The target is an HPt domain-containing protein from unclassified Achromobacter. Every structure and every statement about binding below comes from computational prediction, and nothing has been measured.

Target sequence: MDADEDSSAGSRDRRTRANVFPKAILVAMRQATDASCGVISRALITHDPEAIWRELHALCGGLLSLGSVELAELCKGLQHVLREEGIEVFAGLWPALRAELMETLDALPAAQDDDVSS

Starting nanobody, numbered sequentially along the chain: QVQLQESGGGLVQPGGSLTLSCAASGYTDSIKVMGWFRQAPGKENEGVAAIFSADGDTTYADSVKGRFTISRDNAKDTVYLRMNSLKPEDTAIYYCASADDEYAGYEGFEYWGQGTQVTVSS

The first mutant carries E107K, in CDR3, and is predicted to strengthen binding. In the starting design, Glu107 packs against the target's Ala91 and Gly92. Lys107 keeps the contact with Ala91, adds one with the target's Glu88 and forms a salt bridge to it, while the binder's Asp101 loses its salt bridge with the target's Arg98. The likely reason for the gain is charge: a positive side chain suits a surface that carries Glu88 better than a negative one does. E107K is carried forward, so Lys107 belongs to the current lead.

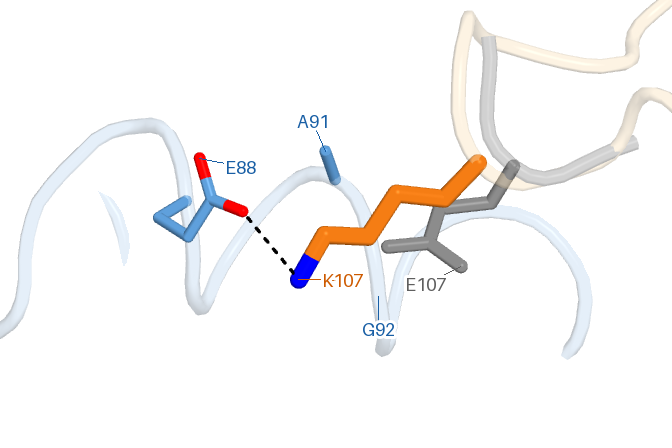
Close-up of E107K, with the old side chain in gray, the new one in orange and the target's Glu88, Ala91 and Gly92 in blue. Dashes in these pictures mark polar contacts in a single prediction; some don't hold up in repeat predictions, and the text doesn't count them.

M34V, in CDR1, is predicted to leave binding about the same. Met34 has no steady contact with the target, and neither does Val34. Exchanging one hydrophobic side chain for a slightly smaller one away from the interface would be expected to matter little, which fits the prediction. The current lead keeps Met34.

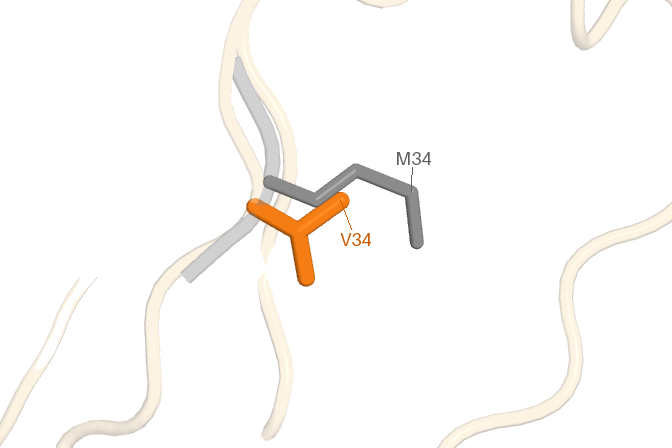
Close-up of M34V, with no target residue near enough to be drawn.

The mutant D57W + Y103H is predicted to weaken binding sharply. In the current lead, Asp57 in CDR2 forms a salt bridge with the target's Arg42. Tyr103 in CDR3 hydrogen-bonds to Asp34, packs against Asp34, Cys37, Gly38 and Arg98, and hydrogen-bonds to Ser41 through its backbone. The model does not place the mutant reliably, so its new contacts cannot be described. Trp57 has no negative charge to offer Arg42, which may contribute, but the two mutations are not separated. Neither is kept.

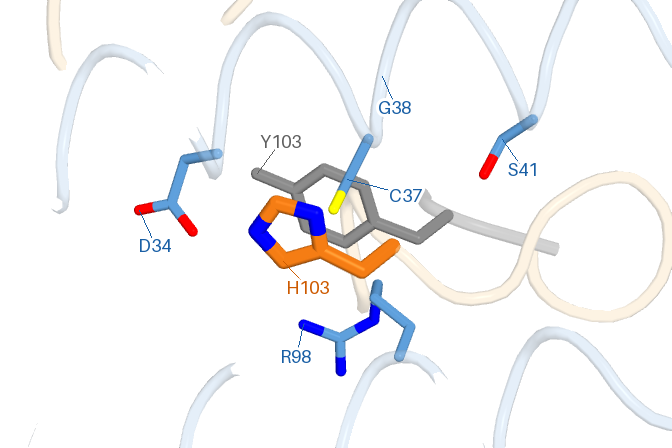
Close-up of Y103H, with the target's Asp34, Cys37, Gly38, Ser41 and Arg98.

F52Y + F109Y is also predicted to weaken binding by a large margin. Phe52, in CDR2, packs against the target's Arg42, and Phe109, in CDR3, packs against Ile45. Each mutation adds a polar hydroxyl to an aromatic ring. That group may be unwelcome beside the hydrophobic Ile45, though this is only an inference: the mutant's pose is uncertain, and the pair cannot be split. Both phenylalanines stay in the current lead.

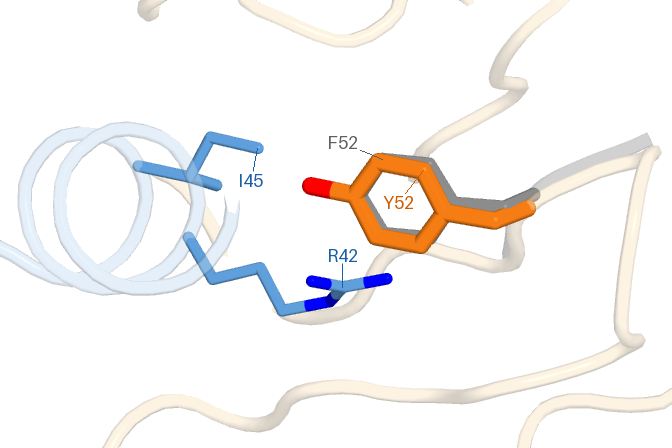
Close-up of F52Y, with the target's Arg42 and Ile45.

With Y103A + G105E, two nearby CDR3 positions change together, and binding is predicted to weaken greatly. Tyr103 makes the broad set of contacts already described, while Gly105 only grazes the target's Ser41, Leu44 and Ile45. No dependable placement emerges for either new residue. Alanine is probably too small to replace the contacts of a tyrosine, but the glutamate adds both bulk and charge next door, so the blame cannot be assigned. The current lead is unchanged.

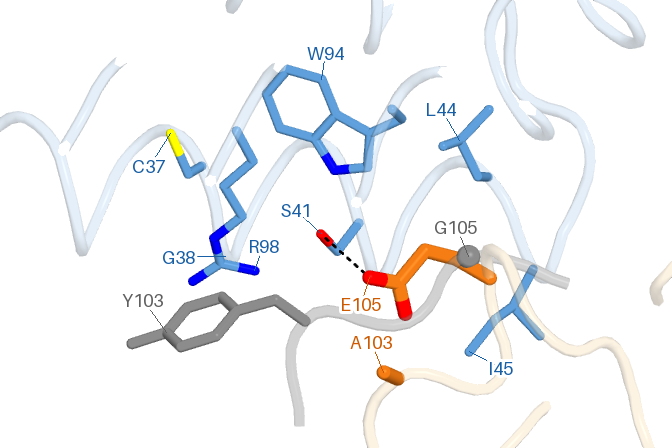
Close-up of Y103A and G105E, with the target's Cys37, Gly38, Ser41, Leu44, Ile45, Trp94 and Arg98.

Y103D + K107R is predicted to weaken binding. Asp103 gains a salt bridge with the target's Arg98 and a hydrogen bond to Ser41, but it gives up the contacts that Tyr103 makes with Asp34, Cys37 and Gly38. Arg107 still forms the salt bridge with Glu88, though it no longer packs against Ala91. Phe52 also reaches Ile45. A plausible reading is that one new ionic pair does not repay the lost aromatic surface at position 103, but the mutations come as a pair. Neither is retained.

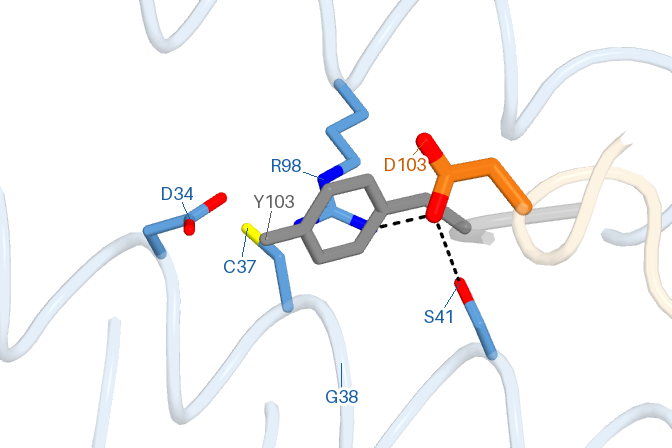
Close-up of Y103D, with the target's Asp34, Cys37, Gly38, Ser41 and Arg98.

The mutant Y103F + K107D is predicted to weaken binding. Phe103 preserves the packing of Tyr103 and its backbone hydrogen bond to Ser41, losing only the hydrogen bond to the target's Asp34. Asp107 gives up the salt bridge with Glu88 and lies only lightly against Ala91 and Gly92, while Asp101 regains its salt bridge with Arg98. Returning a negative charge to the neighborhood of Glu88 is a likely cost, although the lost tyrosine hydroxyl may matter too. The current lead keeps Tyr103 and Lys107.

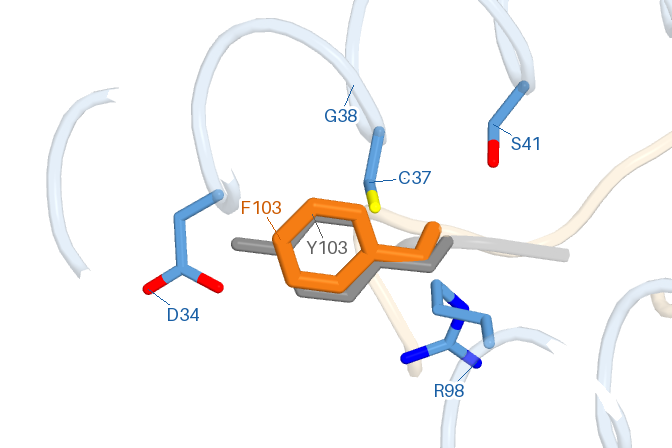
Close-up of Y103F, with the target's Asp34, Cys37, Gly38, Ser41 and Arg98.

F52D, a single mutation in CDR2, is predicted to weaken binding sharply. Phe52 packs against the target's Arg42; Asp52 forms a salt bridge with the same residue, and the framework residue Phe37 comes to pack against Ile45. On contacts alone this looks like a fair exchange, so they do not explain the size of the loss. One possibility is that the charged aspartate pays more for giving up water than the salt bridge returns. Phe52 remains.

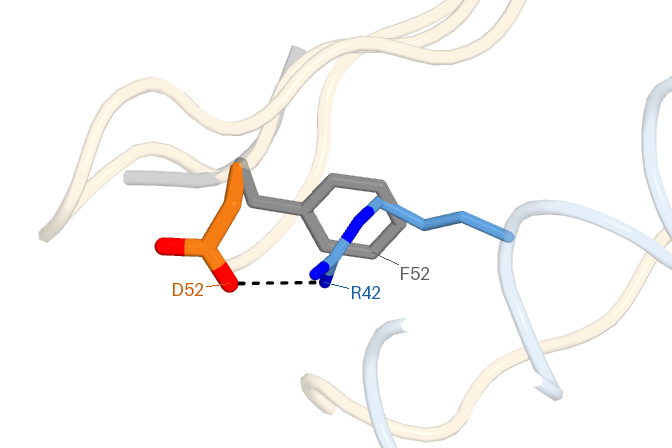
Close-up of F52D, with the old binder laid onto the new pose and the target's Arg42 drawn.

Y103K + Y106F changes two CDR3 tyrosines and is predicted to weaken binding. Lys103 forms a salt bridge with the target's Asp34 but also sits near the positively charged Arg98, and it loses the packing against Cys37 and Gly38. Phe106 still packs against Leu44 and Ala91, reaches Ile45 and His47, and loses the hydrogen bond that Tyr106 makes to Glu88. Elsewhere, Asp55 gains a salt bridge with Arg42 and Thr59 loses its packing there. Repulsion between Lys103 and Arg98 probably contributes. Both tyrosines stay.

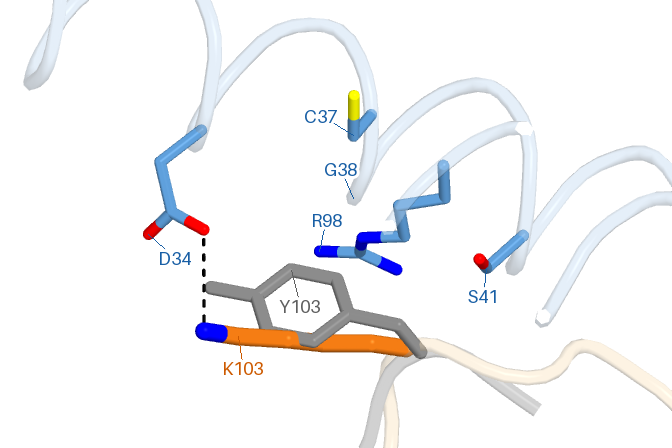
Close-up of Y103K, with the target's Asp34, Cys37, Gly38, Ser41 and Arg98.

D57Q + Y103Q is predicted to weaken binding by a wide margin. The current lead has a salt bridge from Asp57 to the target's Arg42 and the many contacts of Tyr103. Glutamine is polar but uncharged and not aromatic, so it can supply neither the ionic pair at 57 nor the ring at 103. That is a reasonable inference for the loss, but the model gives no trustworthy view of the new contacts, and the two effects remain mixed. The mutations are dropped.

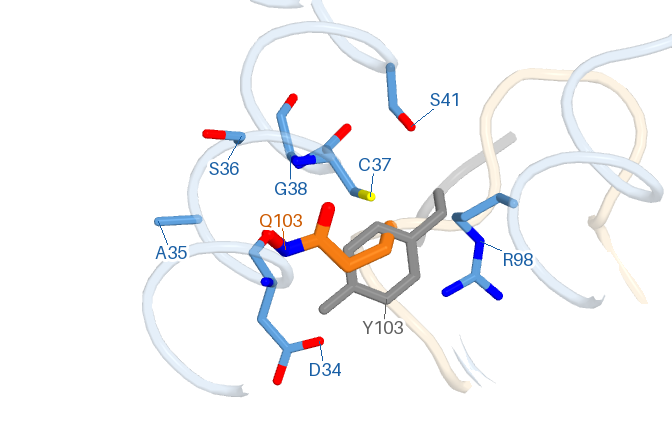
Close-up of Y103Q, with the target's Asp34, Ala35, Ser36, Cys37, Gly38, Ser41 and Arg98.

The mutant G105Y + Y106E is predicted to weaken binding, even though it gains many contacts. Tyr105 packs against the target's Leu44, Ile45 and Ala91 and hydrogen-bonds to His47. Glu106 hydrogen-bonds to Ser41 and Trp94, packs against Pro95 and forms a salt bridge with Arg98. Meanwhile the unchanged Tyr103 loses its hydrogen bond to Asp34 and its packing against Cys37 and Gly38. Losing that established anchor may outweigh the new contacts. The current lead keeps Gly105 and Tyr106.

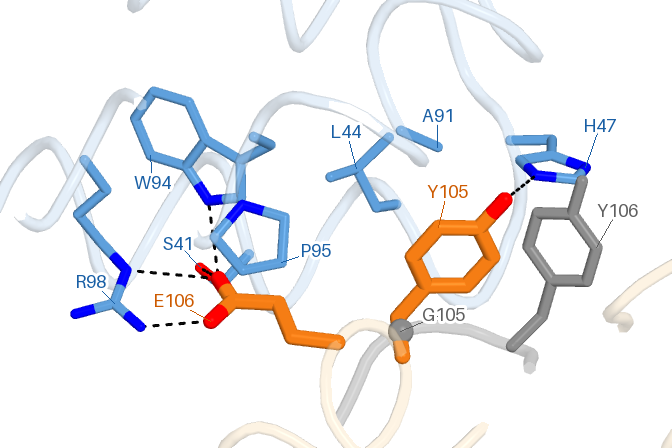
Close-up of G105Y and Y106E, with the old binder laid onto the new pose and the target's Ser41, Leu44, His47, Ala91, Trp94, Pro95 and Arg98 drawn.

F52Y + T59D, both in CDR2, is predicted to weaken binding. Tyr52 packs against the target's Arg42 as Phe52 does. Asp59 keeps the packing of Thr59 against Arg42 and adds a salt bridge, and Asp101 recovers its salt bridge with Arg98. Nothing in these contacts accounts for the loss, and the pair does not show which mutation is responsible. Phe52 and Thr59 are retained.

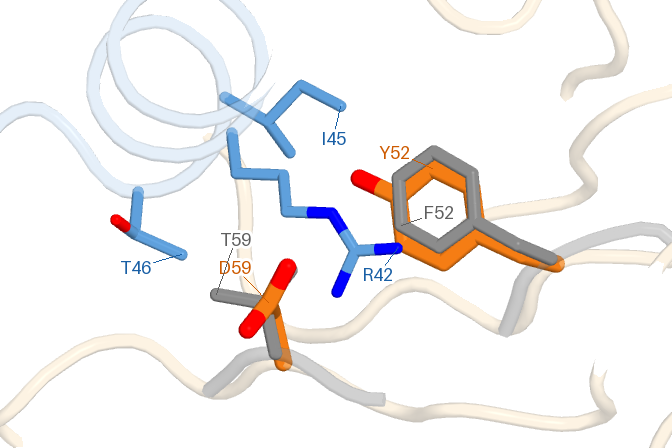
Close-up of F52Y and T59D, with the target's Arg42, Ile45 and Thr46.

F52S + Y106N is predicted to strengthen binding. Ser52 still packs against the target's Arg42, with a smaller side chain. Asn106 only skims Leu44, Ile45, Glu88 and Ala91, giving up the packing and the hydrogen bond to Glu88 that Tyr106 provides. Phe37 now packs against Ile45, Asp57 packs against Arg42, and Thr59 hydrogen-bonds to Thr46, while Lys107 loses its packing against Ala91. These small rearrangements do not clearly explain the gain, nor is it known which mutation supplies it. Both are carried forward, and the current lead now has Ser52, Asn106 and Lys107.

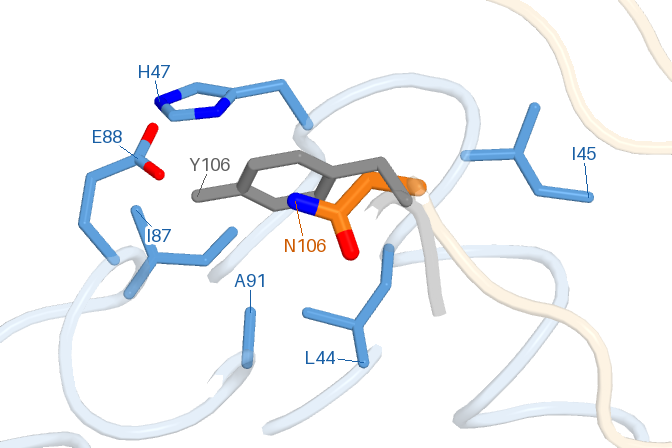
Close-up of Y106N, with the target's Leu44, Ile45, His47, Ile87, Glu88 and Ala91.

Y103V + F109L is predicted to weaken binding. In this lead, Tyr103 packs against the target's Cys37, Gly38, Arg98 and Met102, with a backbone hydrogen bond to Ser41. Val103 packs against only Pro95 and Arg98, and its backbone bonds to Trp94 instead. Leu109 loses the contact that Phe109 makes with Ile45. Glu102 gains a salt bridge with Arg42 and a backbone hydrogen bond to Ser41. Losing two aromatic rings probably costs more than Glu102 recovers, though the share of each is unknown. Tyr103 and Phe109 stay.

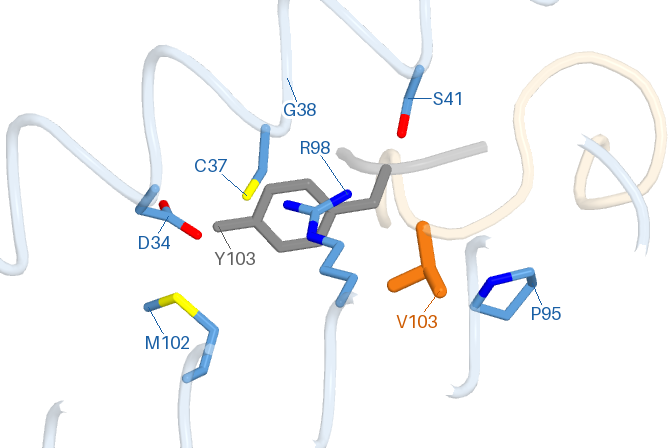
Close-up of Y103V, with the target's Asp34, Cys37, Gly38, Ser41, Pro95, Arg98 and Met102.

S52F + D55Y is predicted to strengthen binding. Phe52 returns and packs against the target's Arg42, as Ser52 does; Tyr55 has no steady contact, where Asp55 only brushes Arg42. The backbones of Glu102 and Gly105 gain hydrogen bonds to Ser41, and that of Tyr103 gains one to Trp94. In exchange, Phe37 leaves Ile45, Asp57 no longer packs against Arg42, and Thr59 loses its bond to Thr46. The added CDR3 hydrogen bonds may underlie the gain, but neither mutation can claim it. Both are carried forward, joining Asn106 and Lys107 in the current lead.

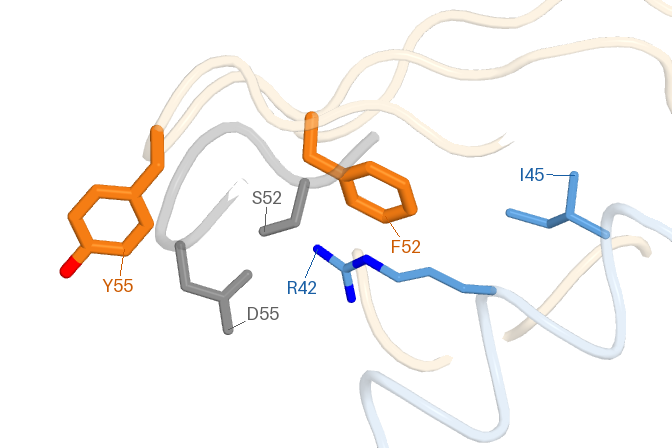
Close-up of S52F and D55Y, with the target's Arg42 and Ile45.

The mutant A50M + G105T is predicted to weaken binding sharply. Ala50, in CDR2, packs against the target's Ile45, and Gly105 hydrogen-bonds to Ser41 through its backbone. Both mutations add bulk to small residues that already touch the target, so crowding is a plausible cause. The new arrangement is not predicted clearly enough to confirm this or to separate the two. Ala50 and Gly105 are kept.

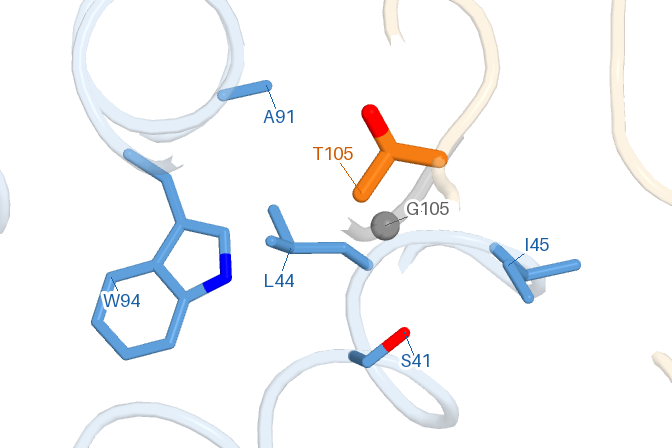
Close-up of G105T, with the mutant laid onto the earlier design's pose and the target's Ser41, Leu44, Ile45, Ala91 and Trp94 drawn.

Y103F + N106P is predicted to weaken binding. Phe103 holds its packing against the target's Cys37, Gly38 and Arg98 but loses Asp34; its backbone bonds to both Ser41 and Trp94. Pro106 packs against Leu44 and Ile45, whereas Asn106 touches only Leu44. The backbone hydrogen bonds from Glu102 and Gly105 to Ser41 disappear. Proline stiffens a backbone, which may disturb this loop, but Y103F could also contribute. Neither mutation is adopted.

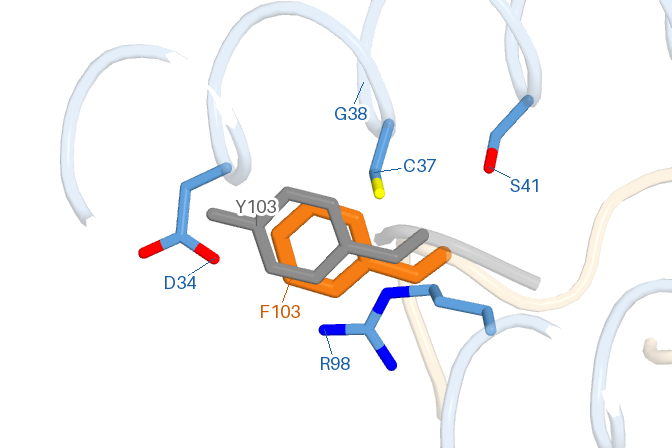
Close-up of Y103F, with the target's Asp34, Cys37, Gly38, Ser41 and Arg98.

The best design overall is therefore the lead formed by S52F + D55Y. It differs from the starting nanobody by D55Y, Y106N and E107K, with Phe52 restored, and is predicted to bind far more strongly.

Final nanobody: QVQLQESGGGLVQPGGSLTLSCAASGYTDSIKVMGWFRQAPGKENEGVAAIFSAYGDTTYADSVKGRFTISRDNAKDTVYLRMNSLKPEDTAIYYCASADDEYAGNKGFEYWGQGTQVTVSS

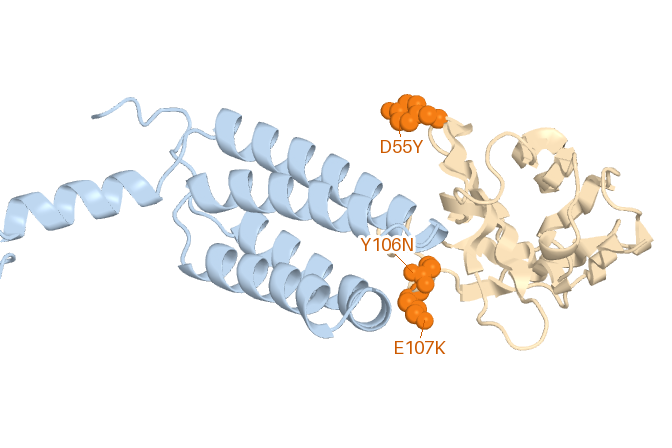
The whole final complex, with the target in pale blue, the binder in pale orange and the side chains that differ from the start as orange spheres.

The predictions favor a binder that keeps an aromatic, hydroxyl-bearing side chain at position 103, against the target's Asp34, Cys37, Gly38 and Arg98. Every replacement tried there loses, including phenylalanine, though always alongside another mutation. Position 107 favors lysine near Glu88: E107K gains by itself, and the mutant returning an acid there loses. In the final complex, however, Lys107 is seen only against Ala91, so the salt bridge may not persist.

Around Arg42, an acid at 57 and an uncharged residue at 52 look suitable. F52D fails alone, while phenylalanine and serine each appear in improved designs. Phe109 is best left as an aromatic without a hydroxyl beside Ile45, and small residues at 50 and 105 seem preferable to bulkier ones, though these lessons rest on paired mutations. Asparagine at 106 and tyrosine at 55 accompany gains that their own contacts do not explain. What to avoid is trading the Tyr103 anchor for new salt bridges, placing acids near Glu88, or judging a mutation by how many contacts it adds.